Student: The target is a cupin domain-containing protein from Erysipelothrix, with this sequence: MELKDYGKEPSIFQIADLARQNDRYRTTLWTGEHVQVTLMSIPSGGGDVGLEIHDNEDQILFIVEGTGYVEMGYEKDNLTIQQEAHEGAMVIVPVNTWHNIKNAGDTTMKLFSIYSPVKHPFNTQQETK

The starting minibinder is: NEEEIKKLEAKIARKRAVIRFLIRELARLIRRRARVGRKIASGEGDADDLREYGALSRQIVRVTQNLAEAIRQLGELEAALAEAQ

This is the structural model for those sequences.
């Protein structure tokens, strides 16, 4: 399936297959009026999502393939949640929560993410972090 | 059974990967803290450097704790695999 933004069209995705197919750091798959689905690939050897905080969005991430190490908390310098996450893990990041997911494995980590509300521009195709 | 063994082997592989990652992270954090510490000791540090040193110290404690727990869990998984074989 071509990896592009199918937003606002009613859609059915084999989401795990598309996340595995994606080789970009970030690809928006479906950008709607209220939610956005993205695919992410995080390289091994120090790759991560990046330590961030979202001041307007909740975010849900799902690890499709690989092993992550999740850091979350309310203070940038005190991330009280720190634990492994592997295939099948769902990571829920409420608004105003510092978070990162680091690739703890030896292969590329594949994820999909849901934002509410929309975070990135329609049809974002970001090759690298 | 073979399905249980396969699941245990997968869990062991993932736990070993996490342990390797935590060892690398611990080394990185220790090196970074040492660098900040040398800046402070030389008299060139400021309030931001002191805060960074403290944050790194807290993170080193957490990573050390997580590494110890991961090693304990690996031992349990290895024991379970041996019992299943």
């Amino acid at each position: 399936m071509e990896l592009k933004d199918y937003g606002k069209e009613p859609s059915i995705f084999q989401i795990a297959d598309l996340a595995r197919q994606n080789d970009r750091y970030r690809t928006t798959l479906w950008t709607g009026e209220h939610v956005q689905v993205t695919l992410m690939s995080i390289p091994s050897g120090g790759g991560d999502v990046g330590l961030e905080i979202h001041d307007n969005e909740d975010q849900i991430l799902f690890i499709v393939e690989g092993t992550g190490y999740v850091e979350m908390g309310y203070e940038k310098d005190n991330l009280t949640i720190q634990q492994e996450a592997h295939e099948g893990a769902m990571v829920i990041v409420p608004v105003n929560t510092w978070h990162n997911i680091k690739n703890a494995g030896d292969t590329t980590m594949k994820l999909f993410s849901i934002y509410s509300p929309v975070k990135h521009p329609f049809n974002t195709q970001q090759e690298t972090k | 059974n073979e399905e249980e063994i396969k699941k245990l082997e997968a869990k062991i592989a993932r736990k070993r990967a996490v342990i390797r990652f935590l060892i690398r992270e611990l080394a990185r954090l220790i090196r970074r803290r040492a660098r900040v510490g040398r800046k402070i000791a030389s008299g060139e540090g400021d309030a931001d450097d002191l805060r960074e040193y403290g944050a790194l110290s807290r993170q080193i404690v957490r990573v050390t704790q997580n590494l110890a727990e991961a090693i304990r869990q690996l031992g349990e998984l290895e024991a379970a695999l041996a019992e299943a074989q």

Tutor: All the structures and binding effects we discuss are model predictions, not experimental measurements.

Student: What does R24E/Q59N do to the binder?

Tutor: Computed binding goes down sharply, and the mutant has no reliable placement on the target. Both positions are in the binder's helices: R24, in helix 1, has no lasting target contact, while Q59, in helix 2, hydrogen-bonds to the target's E71. Shortening 59 could break that bond, and reversing the charge at 24 could matter from a distance, but the pair can't separate these ideas. The starting design remains the baseline.

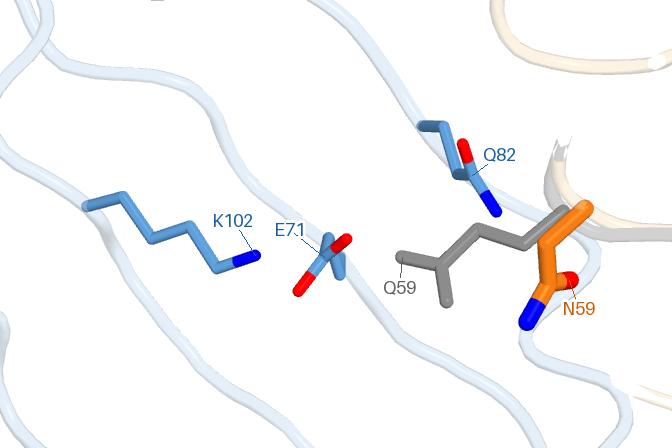
Q59N overlaid on the baseline pose near target E71, Q82 and K102, with the old side chain gray, the new one orange and target residues blue. Here and below, any dashes link polar atoms that lie close in one sampled model; the text follows the consensus of the predictions, so the two can differ.

Student: How about A10R/R32E?

Tutor: The modelled interface improves, and this mutant becomes the baseline. Neither of these helix 1 positions makes steady contact with the target before or after, so contacts don't explain the gain. An effect on the helix or its charge distribution is possible.

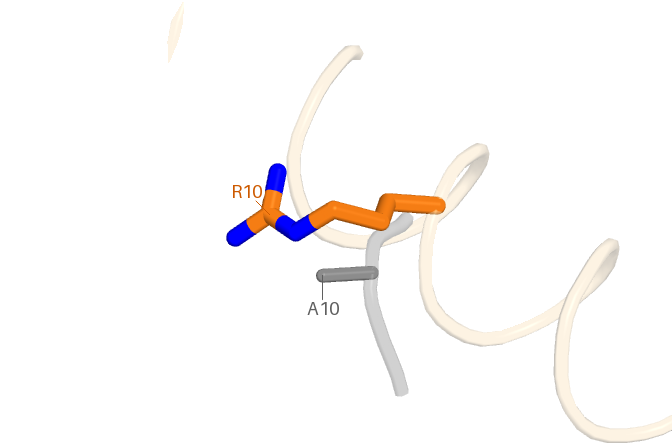
A10R, with no target residue close enough to draw.

Student: And A17V/N66E?

Tutor: The modelled interface deteriorates badly, leaving no trustworthy pose. A17, in helix 1, just brushes the target's A104, G105 and D106 loop, where a branched valine may not fit. N66, in helix 2, hydrogen-bonds to the target's Y69, and glutamate puts a longer, charged group in place of that neutral amide. Either change could be responsible.

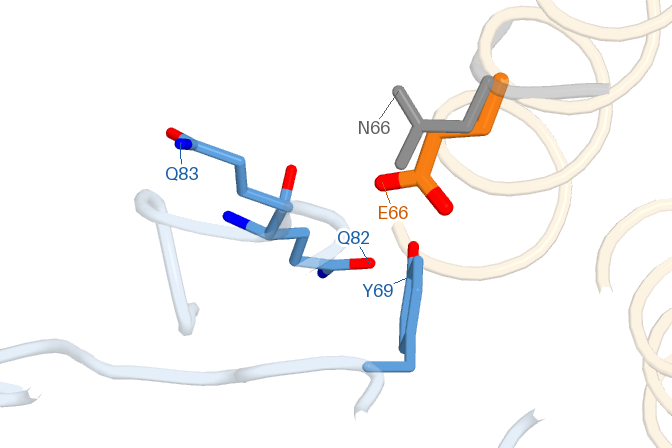
N66E overlaid on the baseline pose near target Y69, Q82 and Q83.

Student: What happens with V18Y/F21S?

Tutor: Computed binding falls steeply, with no dependable pose. In the baseline's helix 1, V18 rests against the target's E84, and F21 lies against its Y69, K102 and A104. Serine gives up that broad hydrophobic surface, while tyrosine needs much more room than valine. I suspect a hole at one position, crowding at the other, or both.

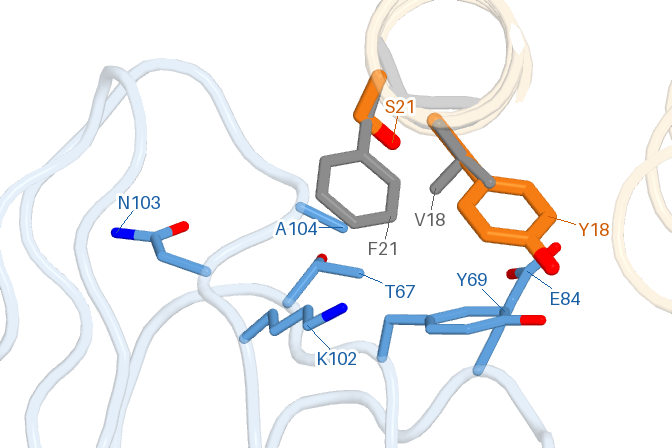
V18Y/F21S overlaid on the baseline pose near target T67, Y69, E84, K102, N103 and A104.

Student: What about F21W/E25L?

Tutor: The modelled interface deteriorates severely, and the binder's placement becomes uncertain. Tryptophan keeps an aromatic ring at 21 but may be too large for the space phenylalanine fills. One turn along helix 1, E25 forms a salt bridge with the target's K102, which leucine cannot do.

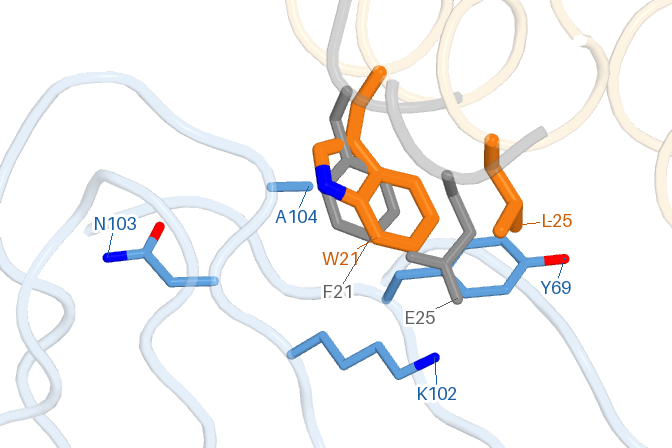
F21W/E25L beside target Y69, K102, N103 and A104.

Student: How does K15Y/R58F fare?

Tutor: Computed binding drops a long way, again without a reliable pose. The binder's K15, in helix 1, forms a salt bridge with the target's E84. R58, in helix 2, forms one with the target's D77 and also hydrogen-bonds to its backbone. Uncharged rings can replace neither ion pair, which probably loosens the hold of both helices.

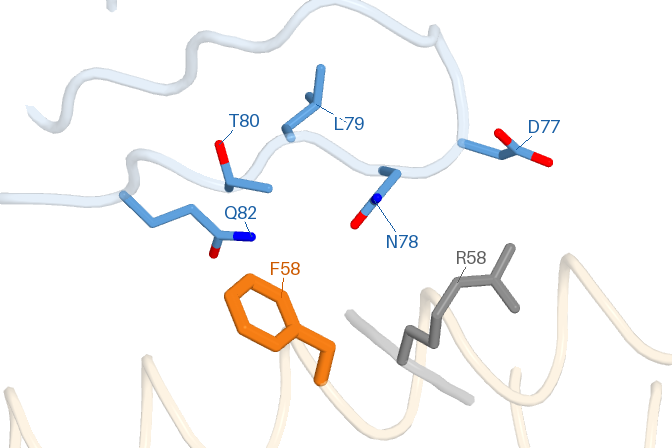
R58F beside target D77, N78, L79, T80 and Q82.

Student: And R20Y/R62Q?

Tutor: The modelled interface deteriorates. In helix 1, R20 has a salt bridge to the target's D106, whereas Y20 finds no steady partner. In helix 2, Q62 still leans on the target's Q82 but lacks arginine's hydrogen bond to N78. Either missing polar contact could account for the decline.

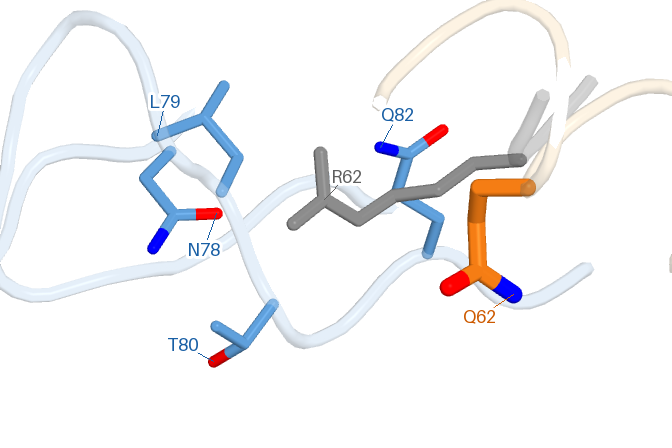
R62Q beside target N78, L79, T80 and Q82.

Student: What does R58H/N66H give?

Tutor: Computed binding goes down. The binder's H66 keeps the hydrogen bond to the target's Y69 and adds contact with Q82. H58, however, only grazes the target's N78, losing both the salt bridge and the backbone bond to D77. Histidine is shorter than arginine and mostly neutral, so I suspect 58, though neither change is tested alone.

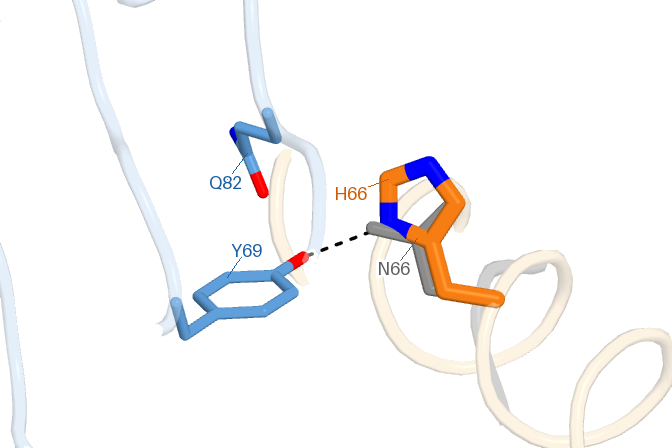
N66H beside target Y69 and Q82.

Student: What about R62L/N66S?

Tutor: Computed binding stays about level, so the baseline stands. The binder's L62 loses the hydrogen bond to the target's N78 but still lies against Q82. S66 preserves the bond to the target's Y69 and also nestles against that residue. A small hydroxyl side chain seems workable at 66, although a gain and a loss could be cancelling.

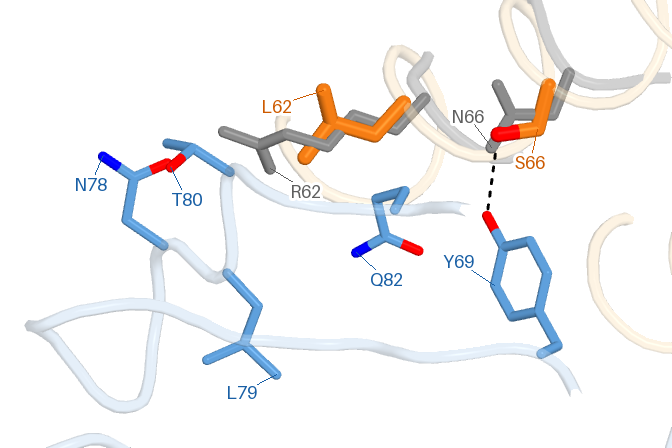
R62L/N66S beside target Y69, N78, L79, T80 and Q82.

Student: How about R14I/N66D?

Tutor: The modelled interface deteriorates greatly, and no credible pose emerges. In this baseline, helix 1's R14 only skims the target's T67 and H86. At 66, aspartate has nearly asparagine's shape, but it is negative and cannot donate a side-chain hydrogen bond. That may suit the spot beside the target's Y69 poorly, and it would fit the result for the mutant containing N66E.

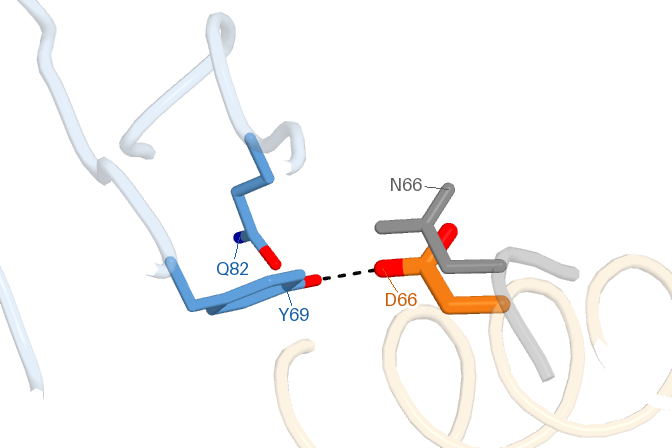
N66D beside target Y69 and Q82.

Student: And Q59N/R62Y?

Tutor: Computed binding goes up, making this the new baseline. The binder's Q59, which by now only brushes the target's Q82, becomes an asparagine that hydrogen-bonds to it. Y62 keeps the bond to the target's N78 and rests against T80 as well as Q82. Elsewhere in helix 2, R58 settles against N78, and N66 against Y69. Tyrosine offers a flat surface with a polar tip, which plausibly suits this loop, but the changes share the credit. Q59N also appears with R24E, so it is not harmful in every setting.

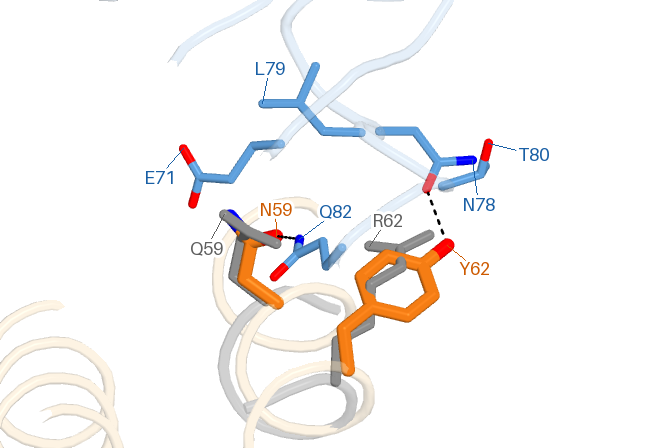
Q59N/R62Y beside target E71, N78, L79, T80 and Q82.

Student: What happens with V18I/E25L?

Tutor: Computed binding goes down heavily, and the pose is no longer reliable. Isoleucine adds just a little bulk where V18 meets the target's E84, while E25L removes the salt bridge to the target's K102. Both mutants containing E25L fare very poorly, which points toward that bridge, although each carries another change.

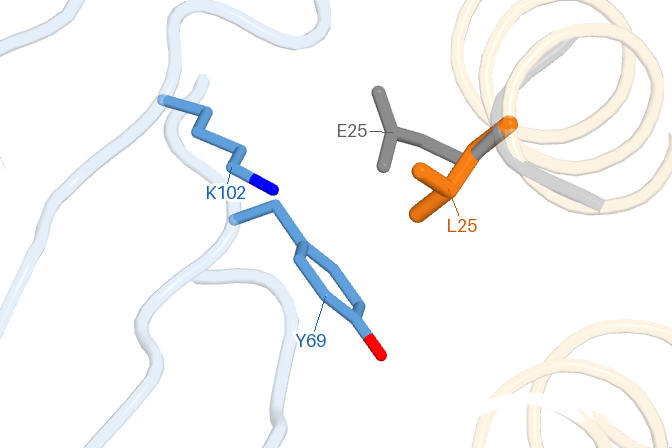
E25L overlaid on the baseline pose near target Y69 and K102.

Student: How does A17T/Y62R do?

Tutor: The modelled interface deteriorates markedly. Like alanine, the binder's T17 lightly touches the target's A104 to D106 loop, and R62 keeps tyrosine's contacts with N78, T80 and Q82. The differences lie elsewhere: R58 no longer rests on the target's N78, N66 loses its close fit against Y69, and E25 sits near the target's like-charged E71. A small shift of the whole binder could explain this, with either change as its cause.

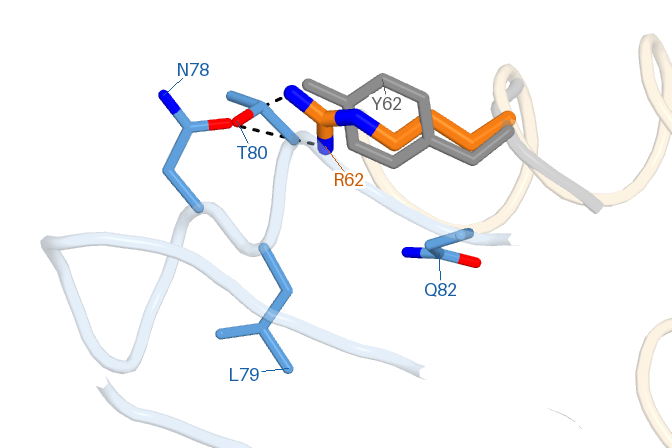
Y62R beside target N78, L79, T80 and Q82.

Student: What about A17Y/L22R?

Tutor: Computed binding plunges, with no well-defined pose. Tyrosine puts a large ring where A17 already reaches the target's loop. Arginine puts a charge where helix 1's L22 makes hydrophobic contact with the target's Y69. Valine, threonine and tyrosine at 17 all appear in much poorer mutants, suggesting little spare room, though none is tested alone.

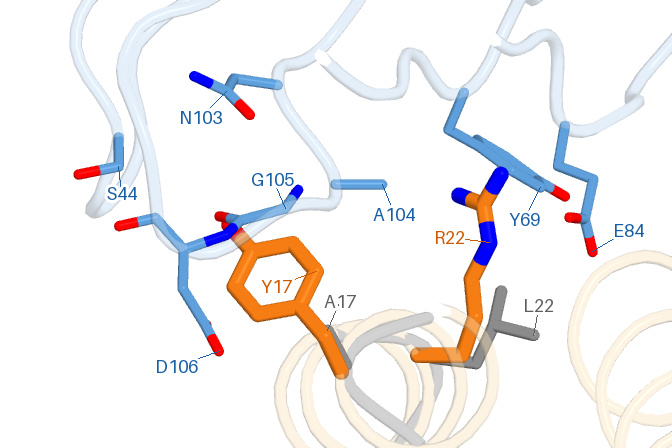
A17Y/L22R overlaid on the baseline pose near target S44, Y69, E84, N103, A104, G105 and D106.

Student: And R35A/A47E?

Tutor: The modelled interface improves, and both changes join the baseline. Position 35 in helix 1 and position 47 in helix 2 have no lasting target contact in either form, so there is no direct explanation. Together they make the binder less positive, which might help its own fold.

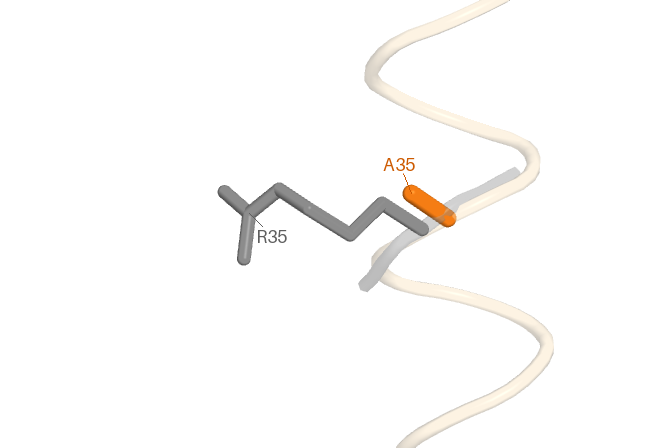
R35A, with no target residue close enough to draw.

Student: What does I19V/E69Q do?

Tutor: Computed binding is essentially unchanged, and the baseline stays. The binder's I19 in helix 1 and E69 in helix 2 have no steady target partners, and neither do their replacements. Trimming a methyl group and neutralizing a charge appear tolerated here.

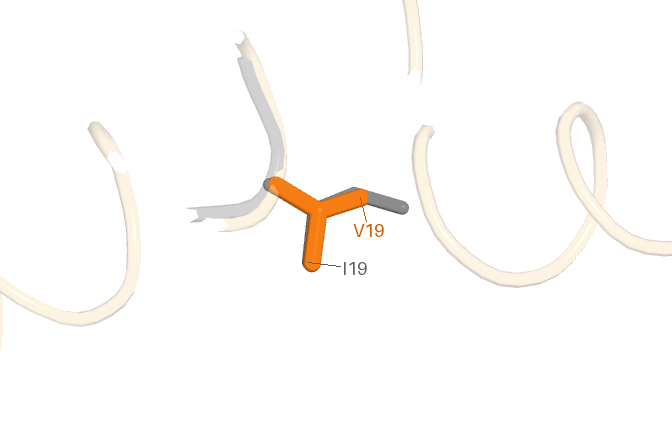
I19V, with no target residue close enough to draw.

Student: How about E9Q/R14I?

Tutor: The modelled interface holds about steady, so neither change is kept. Position 9 in helix 1 stays clear of the target. In the current baseline, R14 lies against the target's H86 and hydrogen-bonds to it, whereas I14 merely skims T67 and H86. That bond therefore seems dispensable. It also makes N66D the likelier cause of the drop with R14I/N66D, though the baseline differs.

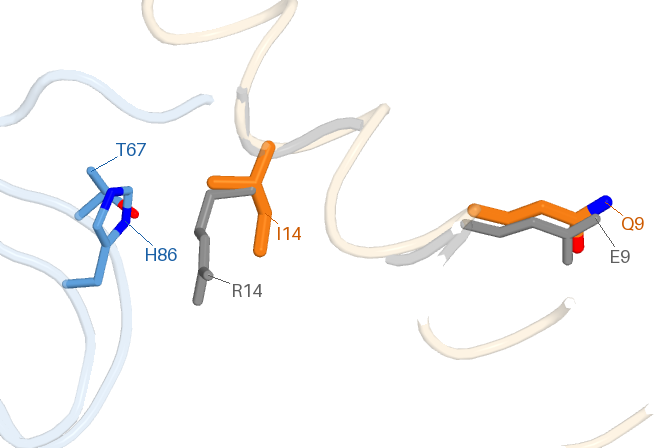
E9Q/R14I beside target T67 and H86.

Student: What happens with K15R/V18L?

Tutor: Computed binding goes down. Although R15 keeps the positive charge, it only grazes the target's E84, and lysine's salt bridge is gone. L18 still meets E84 but loses the contact valine has with the target's T67 in this baseline. The binder's R14 also trades its bond to H86 for a salt bridge with the target's E87. Shape seems to matter here as well as charge and hydrophobicity.

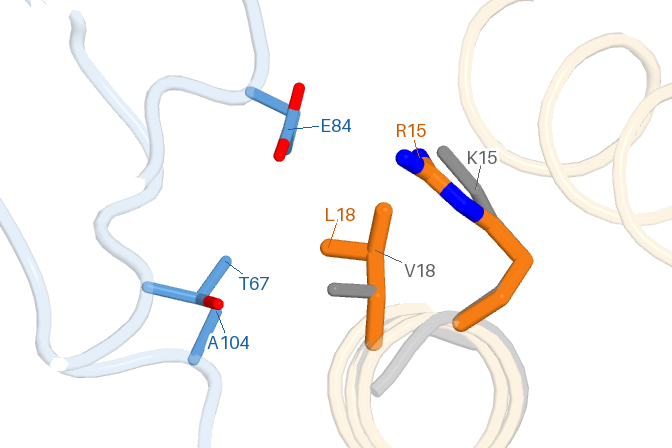
K15R/V18L beside target T67, E84 and A104.

Student: And F21Y/Y62Q?

Tutor: The modelled interface deteriorates substantially. The binder's Y21 keeps phenylalanine's contacts with the target's Y69, K102 and A104. Q62 touches and hydrogen-bonds to the target's Q82, but gives up tyrosine's bond to N78 and its contact with L79 and T80. R58 and N66 also lose their close fit against N78 and Y69. The visible losses point to 62, though the added hydroxyl at 21 could carry a cost too.

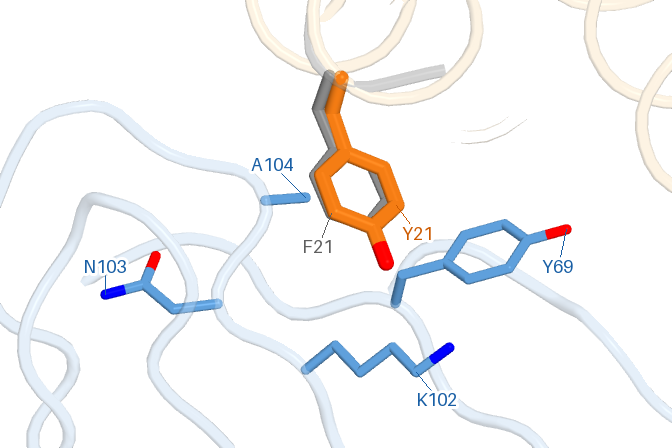
F21Y beside target Y69, K102, N103 and A104.

Student: Which design comes out best overall?

Tutor: The baseline carrying A10R/R32E/R35A/A47E/Q59N/R62Y. Its computed binding is far better than the starting design's, and its interface is confidently predicted. Its sequence is: NEEEIKKLERKIARKRAVIRFLIRELARLIRERAAVGRKIASGEGDEDDLREYGALSRNIVYVTQNLAEAIRQLGELEAALAEAQ

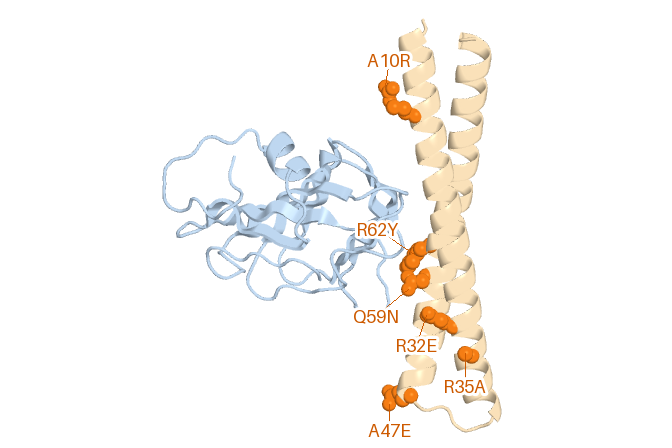
The whole final complex, with the target pale blue, the binder pale orange and the side chains that differ from the start as orange spheres.

Student: What does this target want from a binder?

Tutor: On helix 1, the predictions favor a hydrophobic center: F21 against the target's Y69, K102 and A104, L22 against Y69, and a compact V18 against T67 and E84, with a small alanine at 17. Around it they favor complementary charges, with the binder's K15, R20 and E25 pairing with the target's E84, D106 and K102, respectively.

On helix 2, they favor a long hydrogen-bond donor, R58, reaching the backbone of the target's D77, and a short amide, N59, bonding to Q82. Y62 covers the target's L79, T80 and Q82 while bonding to N78. Position 66 suits a neutral polar side chain that bonds to the target's Y69: asparagine, or possibly serine.

They disfavor extra bulk at 17 and 18, replacing F21, acidic residues at 66, glutamine at 62 and removing the salt bridges. Positions off the interface are worth varying too, since some bring predicted gains. Because every mutant pairs two changes, each single-residue preference remains an inference.